# Recognition of TusB by an antibody Fv

The surface that this antibody Fv covered on TusB, a bacterial sulfurtransferase complex subunit, combined strands, flanking helices and the loops between them. It offered hydrophobic side chains, charges of both signs and backbone groups available for hydrogen bonding. Every structure and effect on binding described here was a computed estimate, presumably reasonable but never measured.

Target sequence: MSNLYLVDKIYGQNGLKIAQSDPDAKVVLIQDGVYLDASALAAKGAKVYAVAPDVERRGLSGKLSGSVEIIDYDQLVDLIVANKVINFA

Starting Fv: VH: QVQLVQSGAEVKKPGASVKVSCKAFGYNFLYGNLHWVRQAPGQGLEWVGWINPYSGNTNYAQKFQGRVTMTRDTSISTAYMELSRLRSDDTAVYYCARLISFLHNEVIWGQGTMVTVSS VL: DIQMTQSPSSVSASVGDRVTIACRASESRSIDLNWYQQRPGKAPQLLIYAASRTASGVPSRFSGSGSGTDFTLTINSLQPEDFATYYCQQDDMHRWTFGGGTKLEIK

The two are predicted to dock like this:
Amino acid sequence: MSNLYLVDKIYGQNGLKIAQSDPDAKVVLIQDGVYLDASALAAKGAKVYAVAPDVERRGLSGKLSGSVEIIDYDQLVDLIVANKVINFA
Amino acid sequence: QVQLVQSGAEVKKPGASVKVSCKAFGYNFLYGNLHWVRQAPGQGLEWVGWINPYSGNTNYAQKFQGRVTMTRDTSISTAYMELSRLRSDDTAVYYCARLISFLHNEVIWGQGTMVTVSS
Amino acid sequence: DIQMTQSPSSVSASVGDRVTIACRASESRSIDLNWYQQRPGKAPQLLIYAASRTASGVPSRFSGSGSGTDFTLTINSLQPEDFATYYCQQDDMHRWTFGGGTKLEIK
Repeated sequence: MSNLYLVDKIYGQNGLKIAQSDPDAKVVLIQDGVYLDASALAAKGAKVYAVAPDVERRGLSGKLSGSVEIIDYDQLVDLIVANKVINFA
Repeated sequence: QVQLVQSGAEVKKPGASVKVSCKAFGYNFLYGNLHWVRQAPGQGLEWVGWINPYSGNTNYAQKFQGRVTMTRDTSISTAYMELSRLRSDDTAVYYCARLISFLHNEVIWGQGTMVTVSS
Repeated sequence: DIQMTQSPSSVSASVGDRVTIACRASESRSIDLNWYQQRPGKAPQLLIYAASRTASGVPSRFSGSGSGTDFTLTINSLQPEDFATYYCQQDDMHRWTFGGGTKLEIK
């Protein structure tokens, strides 16, 4: 079972740091967390996602790292149900 | 019904380009990456890359950098893969595939498109 | 990128046999290790996800195990429809890597 790190801006840097030592990490950037740079995690094989409404509201469509997968809220709920959630939001 | 429907078989000469299409039905095309995978006759599966239909961003396997271009048309829920400067070892069945459920990692595959490169 | 080494490349077995297929990753990255079955002329179909979880509609005779770099698919009591090619696949940074495949043939 993988850990799913929910990352907002304020506590999200701590979440990203802890996720770097987790070989099975999945990270979801939410709210202002979509501004954070998760490239170091992606380079270590972590799956990084961002929620489309949060990206769109901030004018970031097309501006996120190419390794970030853009998902909707229904897909986020699926990830939350399927994984162990660790909240840094 | 959720499905991916691909364009028909193609025969090309070396040096040409081919563009394969993949039309999505029964789910929201924008969310989630759409992958392309190929399989040469009698060989294993080889990942080509993905496109994010929402952003248009792409990620290609190193082997295909500089020769593959993935695009999409969101108005008709269709993804495209174009492979240029074809050689005989590009002869393969090309599949599109994507996760349709993040809950159970359910993946759907297109029916495949045979691309034959021969002189 | 991760390399996936799959063994054996082929195996001959009889209906009712138990078969084990191994997959080794070049490094430990993710537990999103999947197993696919591919019948001749068909697209691959998911059997196992997250190393050990059975996909919807997959018979209980299929099981997966392993972690880190070493993974195993086991098929108990082979049926005629199980004679196919099997691939492991790892999802690393949303990038997919397949093993070389194992062809399971009727003896």

Each design was made from, and compared with, the template, meaning the best design up to that point. Binder residues are labelled heavy or light and are numbered sequentially along each chain, without an antibody numbering scheme.

## CDR-H2 and the other binding loops

Once heavy Y54→K was introduced, the predicted interaction with TusB weakened. In CDR-H2, the tyrosine had rested against target A52 and I70 and hydrogen-bonded to target S61. The variant could not be placed reliably, but a flexible, charged lysine was probably a poor replacement for a ring that supplied both a flat surface and a hydroxyl.

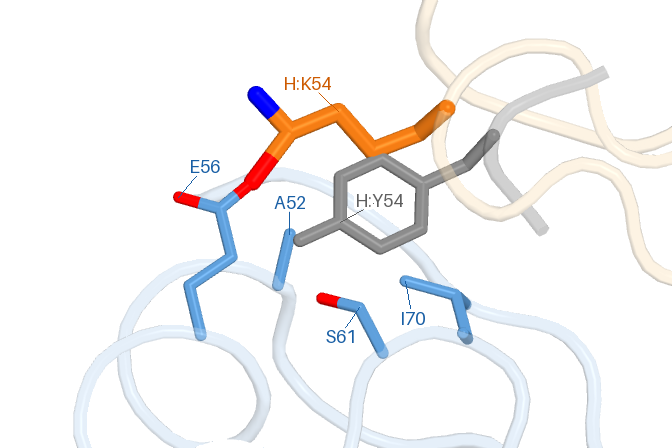
Heavy Y54→K, with the old side chain gray, the new one orange, and target A52, E56, S61 and I70 blue. The close-ups each come from a single predicted structure, whose polar contacts are dashed; the text goes by what most predictions agree on, which may be fewer bonds.

The light S30→Y variant kept roughly the modelled binding strength of the template. The CDR-L1 serine had grazed target P23 and D24, whereas tyrosine spread over target D22 to A25 and K44 to A46 and hydrogen-bonded to the backbone of A19 and Q20. Losses elsewhere may have offset this larger footprint: light I31 no longer lay against target D24, and heavy N57 lost its bond to the target L64 backbone. Serine was retained.

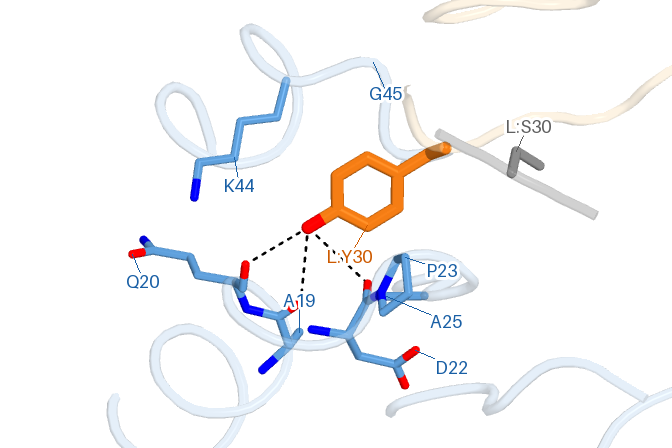
Light S30→Y among target A19, Q20, D22, P23 and K44.

Relative to the template, heavy N57→D with heavy F102→P greatly weakened the predicted association. The asparagine had contacted target L64 and G66, while the CDR-H3 phenylalanine had nestled among target Y49, I71, Q75 and L79. No dependable pose emerged. Proline removes the aromatic ring and constrains the backbone, a plausible cause, although the new aspartate charge could also have contributed.

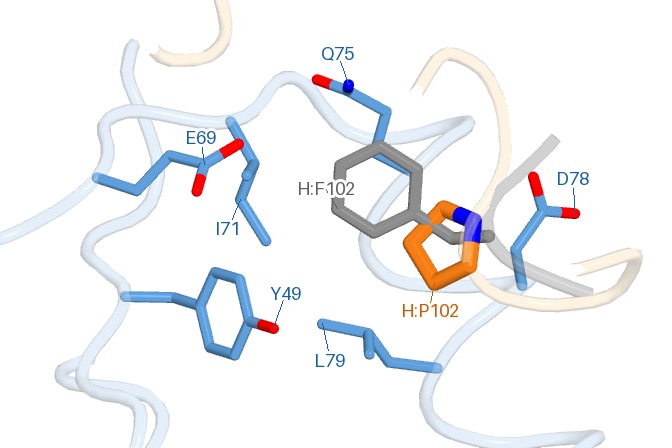
Heavy F102→P beside target Y49, I71, Q75 and L79.

With heavy N59→G, the computed interaction persisted essentially unaltered, and the substitution was not kept. This CDR-H2 asparagine had only brushed target G66 and S67, and glycine made no lasting contact. Neighbouring residues gained some contacts and lost others, suggesting a peripheral side chain in an adaptable loop.

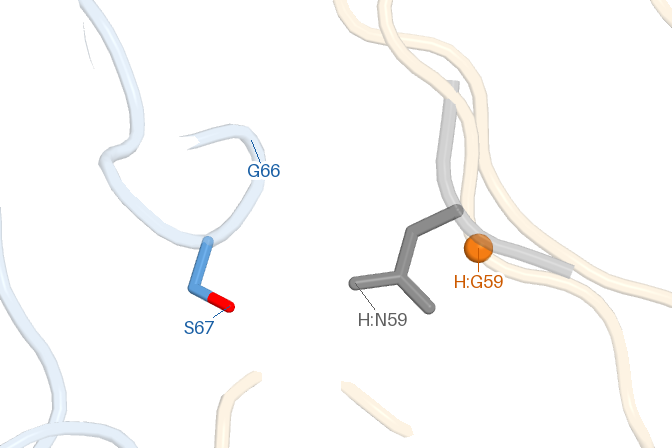
Heavy N59→G near target G66 and S67.

## Heavy position 31 in CDR-H1

The heavy Y31→E variant lost a great deal of predicted strength against the template. Tyrosine had covered target A52, I71 and D72, with its backbone hydrogen-bonded to target Q75. The variant had no trustworthy pose, but glutamate would be expected to give up ring packing and bring a negative charge close to target D72.

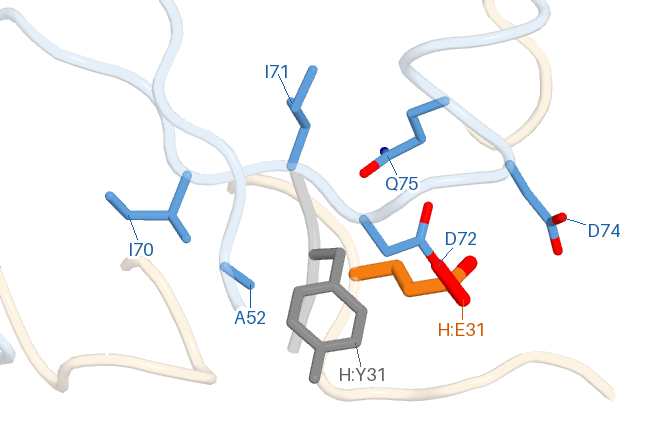
Heavy Y31→E beside target A52, I71, D72 and Q75.

Heavy Y31→R together with heavy N52→V also sharply weakened the modelled association and left the binding geometry unresolved. The pair replaced both the ring over target I71 and an asparagine that had leaned on target I70. Arginine might have complemented target D72, but any such benefit was insufficient, and the costs of the two substitutions could not be separated.

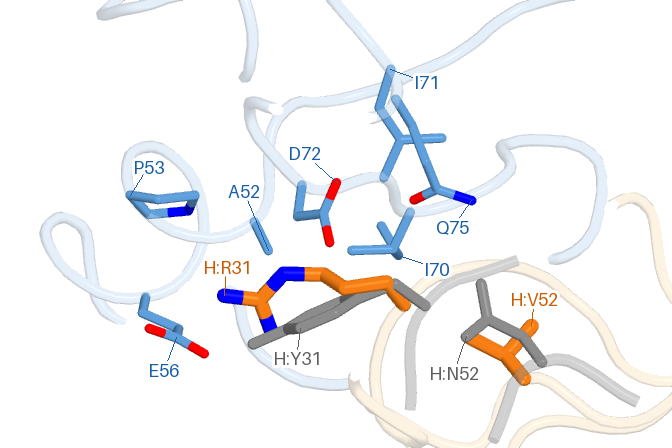
Heavy Y31→R and N52→V with target A52, I70, I71 and D72.

Once heavy Y31→L and light D92→N were introduced, the predicted interaction weakened severely, again without a reliable pose. The CDR-L3 aspartate had scarcely reached target G45, which made the loss of tyrosine the likelier cause, though an unproven one. All three replacements at heavy 31 were consistent with a need for a broad aromatic face that even hydrophobic leucine could not supply.

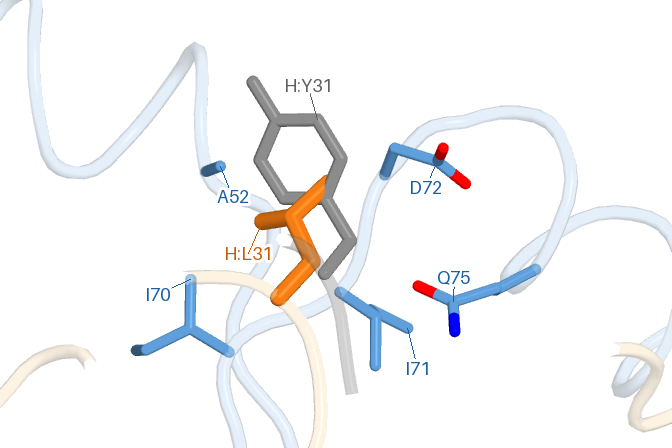
Heavy Y31→L beside target A52, I71, D72 and Q75.

## Around target D78, S61 and E69

The heavy S101→K variant lost computed strength against the template. This CDR-H3 serine had made no persistent contact with TusB, and the variant could not be positioned with confidence. The contacts therefore did not explain the result, though an effect on loop shape was possible.

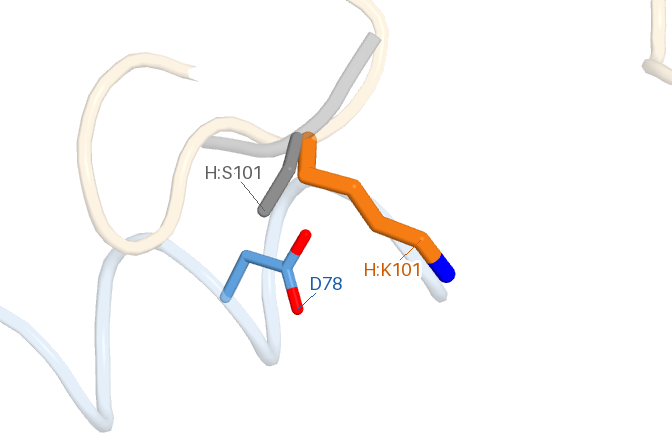
Heavy S101→K with target D78.

Relative to the template, heavy S55→N strengthened the predicted association and was carried forward. The residue itself merely exchanged a glancing contact with target G62 for one with S61. Nearby, heavy Y54 settled against target S61 and heavy F102 against target E69, while heavy N52 lost its packing with target I70 and heavy N57 its bond to target L64. The benefit may thus have been indirect, through the seating of the two rings.

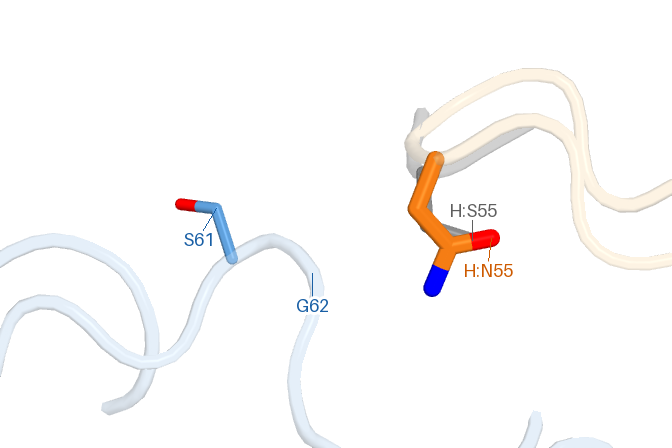
Heavy S55→N near target S61 and G62.

Once heavy F102→Y and light D92→Y were introduced, the modelled interaction strengthened, and both entered the template. Heavy Y102 preserved the ring contacts with target Y49, E69, I71, Q75 and L79 and added a hydrogen bond to E69. Heavy N33 now bonded to that glutamate through its side chain instead of its backbone. Light Y92 lay against target G45, which aspartate had hardly touched. Either substitution, or both, could have supplied the gain.

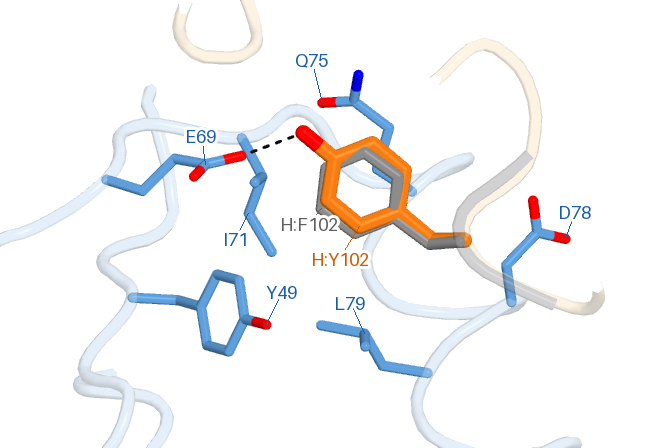
Heavy F102→Y among target Y49, E69, I71, Q75 and L79.

The heavy N33→Y variant fell far below the template in predicted strength and yielded no credible pose. The CDR-H1 asparagine had sat against target E69 and hydrogen-bonded to it. Tyrosine was probably too bulky for a site where a short amide already reached the carboxylate.

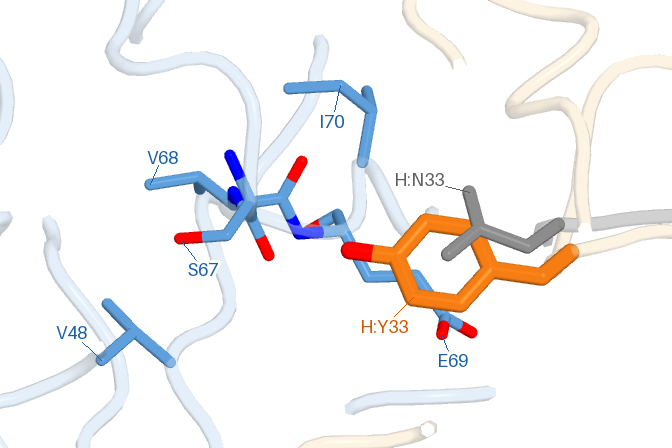
Heavy N33→Y, laid onto the template's pose, with target V48, V68, E69 and I70.

## The light chain around target D24 and K47

Compared with the template, light R29→V weakened the computed association. The CDR-L1 arginine had hydrogen-bonded to the backbone of target K44, whereas the short, nonpolar valine held no steady contact. Light D32 also lost its salt bridges to target K26 and K47. New hydrogen bonds elsewhere, including one from light S30 to target D24, apparently did not compensate.

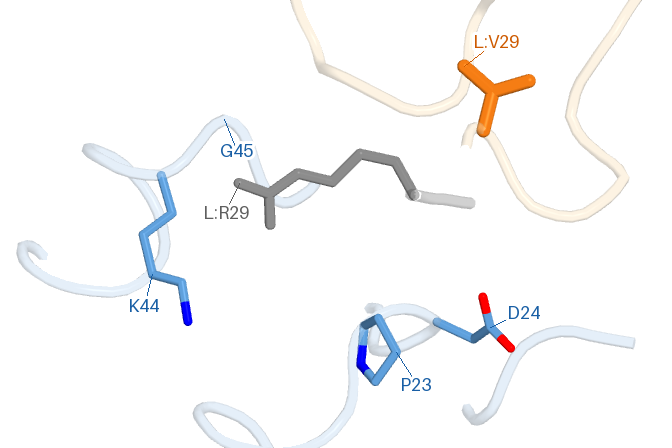
Light R29→V near target P23, D24, K44 and G45.

With light H94→Y in place, the predicted interaction weakened. Like histidine, tyrosine fitted against target K47, Y49 and E69 and bonded to the V48 backbone, but it lacked the hydrogen bond to E69. Heavy N33 lost its bond to that glutamate too, and light R29 and D32 each lost a polar contact. Although light Y92 gained contacts, the smaller imidazole seemed better suited to this polar network.

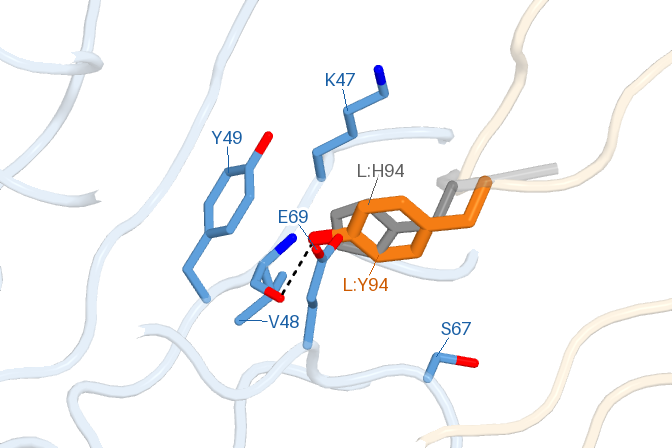
Light H94→Y against target K47, V48, Y49 and E69.

The light I31→S variant gained modelled strength over the template and replaced it. Isoleucine had rested on target M1, while serine formed hydrogen bonds to target S2 and D24. A small hydroxyl side chain appeared to match this polar patch better than a branched hydrocarbon.

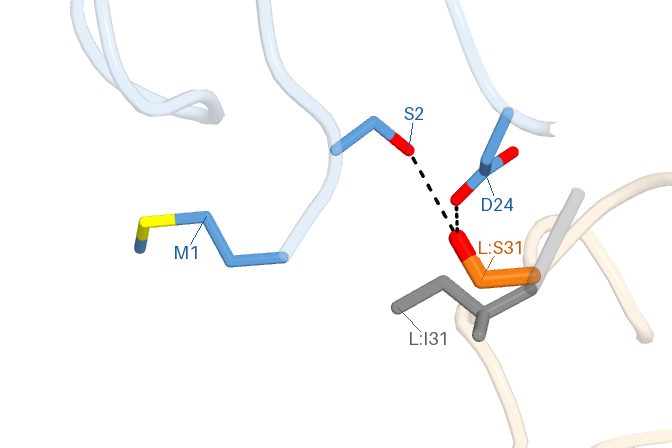
Light I31→S beside target M1, S2 and D24.

Relative to that template, light M93→G strengthened the predicted association and was kept. Methionine had lain across target A43 and G45. Glycine made a backbone-to-backbone hydrogen bond with target G45, present in the starting design but absent from the template. Light R29 also gained contacts with target A25 and K47, and heavy N55 bonded to the target S61 backbone. Removing the side chain may have let CDR-L3 settle closer.

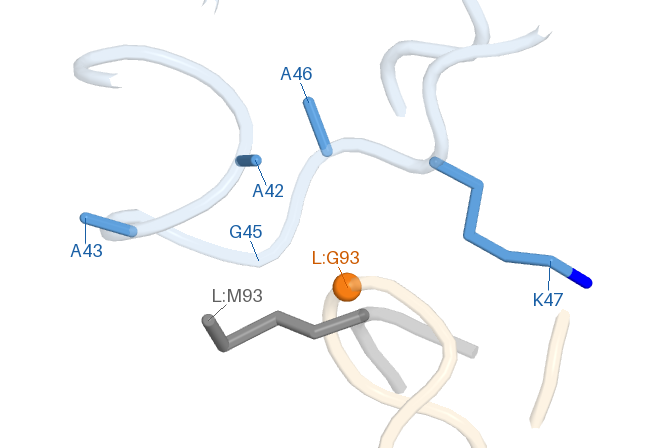
Light M93→G beside target A42, A43, G45 and K47.

## CDR-H2 along target S61 to G66

Once heavy N52→I and heavy N55→Q were introduced, the computed interaction weakened. Isoleucine pressed on target G66 and I70, where asparagine had skimmed V68 and I70. Glutamine traded the bond to the target S61 backbone for bonds to the backbone of G62, K63 and L64. However, heavy Y31 lost its backbone bond to target Q75, and light R29 its packing against target K47. Richer local contacts may have come at the expense of overall fit, and neither substitution could be blamed alone.

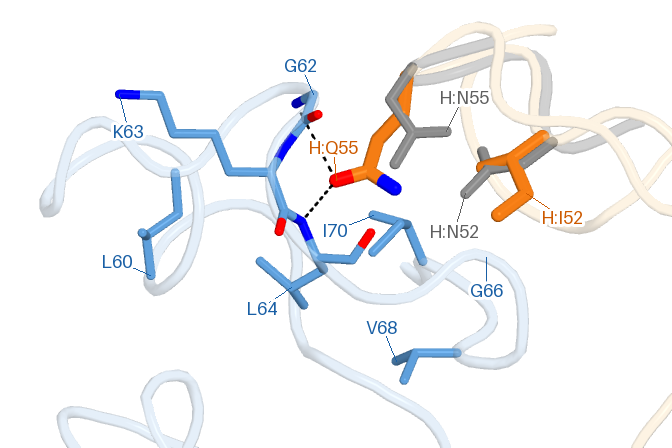
Heavy N52→I and N55→Q with target G62, K63, L64, G66 and I70.

## The whole interface

The best design combined heavy S55→N and F102→Y with light I31→S, D92→Y and M93→G. Its predicted binding was far better than that of the starting Fv, and its interface was modelled with confidence.

Final Fv: VH: QVQLVQSGAEVKKPGASVKVSCKAFGYNFLYGNLHWVRQAPGQGLEWVGWINPYNGNTNYAQKFQGRVTMTRDTSISTAYMELSRLRSDDTAVYYCARLISYLHNEVIWGQGTMVTVSS VL: DIQMTQSPSSVSASVGDRVTIACRASESRSSDLNWYQQRPGKAPQLLIYAASRTASGVPSRFSGSGSGTDFTLTINSLQPEDFATYYCQQDYGHRWTFGGGTKLEIK

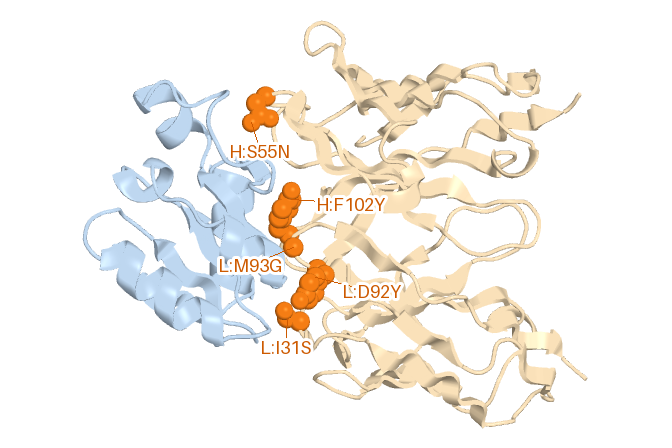
The final complex, with TusB pale blue, the Fv pale orange and side chains that differ from the start as orange spheres.

The predictions favored aromatic rings at heavy 31, 54 and 102, covering the surface around target A52, I70, I71 and Y49, with heavy L103 against the adjoining helix. Target E69 was best served by hydrogen-bonding partners of the right reach: heavy N33, light H94 and probably heavy Y102. At heavy 55, asparagine was preferred to serine.

On the light chain, the favored arrangement had a long hydrogen-bond donor at 29, a small polar residue at 31 and glycine at 93, with tyrosine at 92 supported only as part of a pair. Aspartates at light 32 and 91, never varied, met the target's lysines.

The changes to avoid, by these predictions, were removing the heavy-chain rings, enlarging heavy 33 or light 94, placing lysine at heavy 101, and making light 29 short and nonpolar. Extra contacts were no advantage in themselves when established ones were lost in exchange.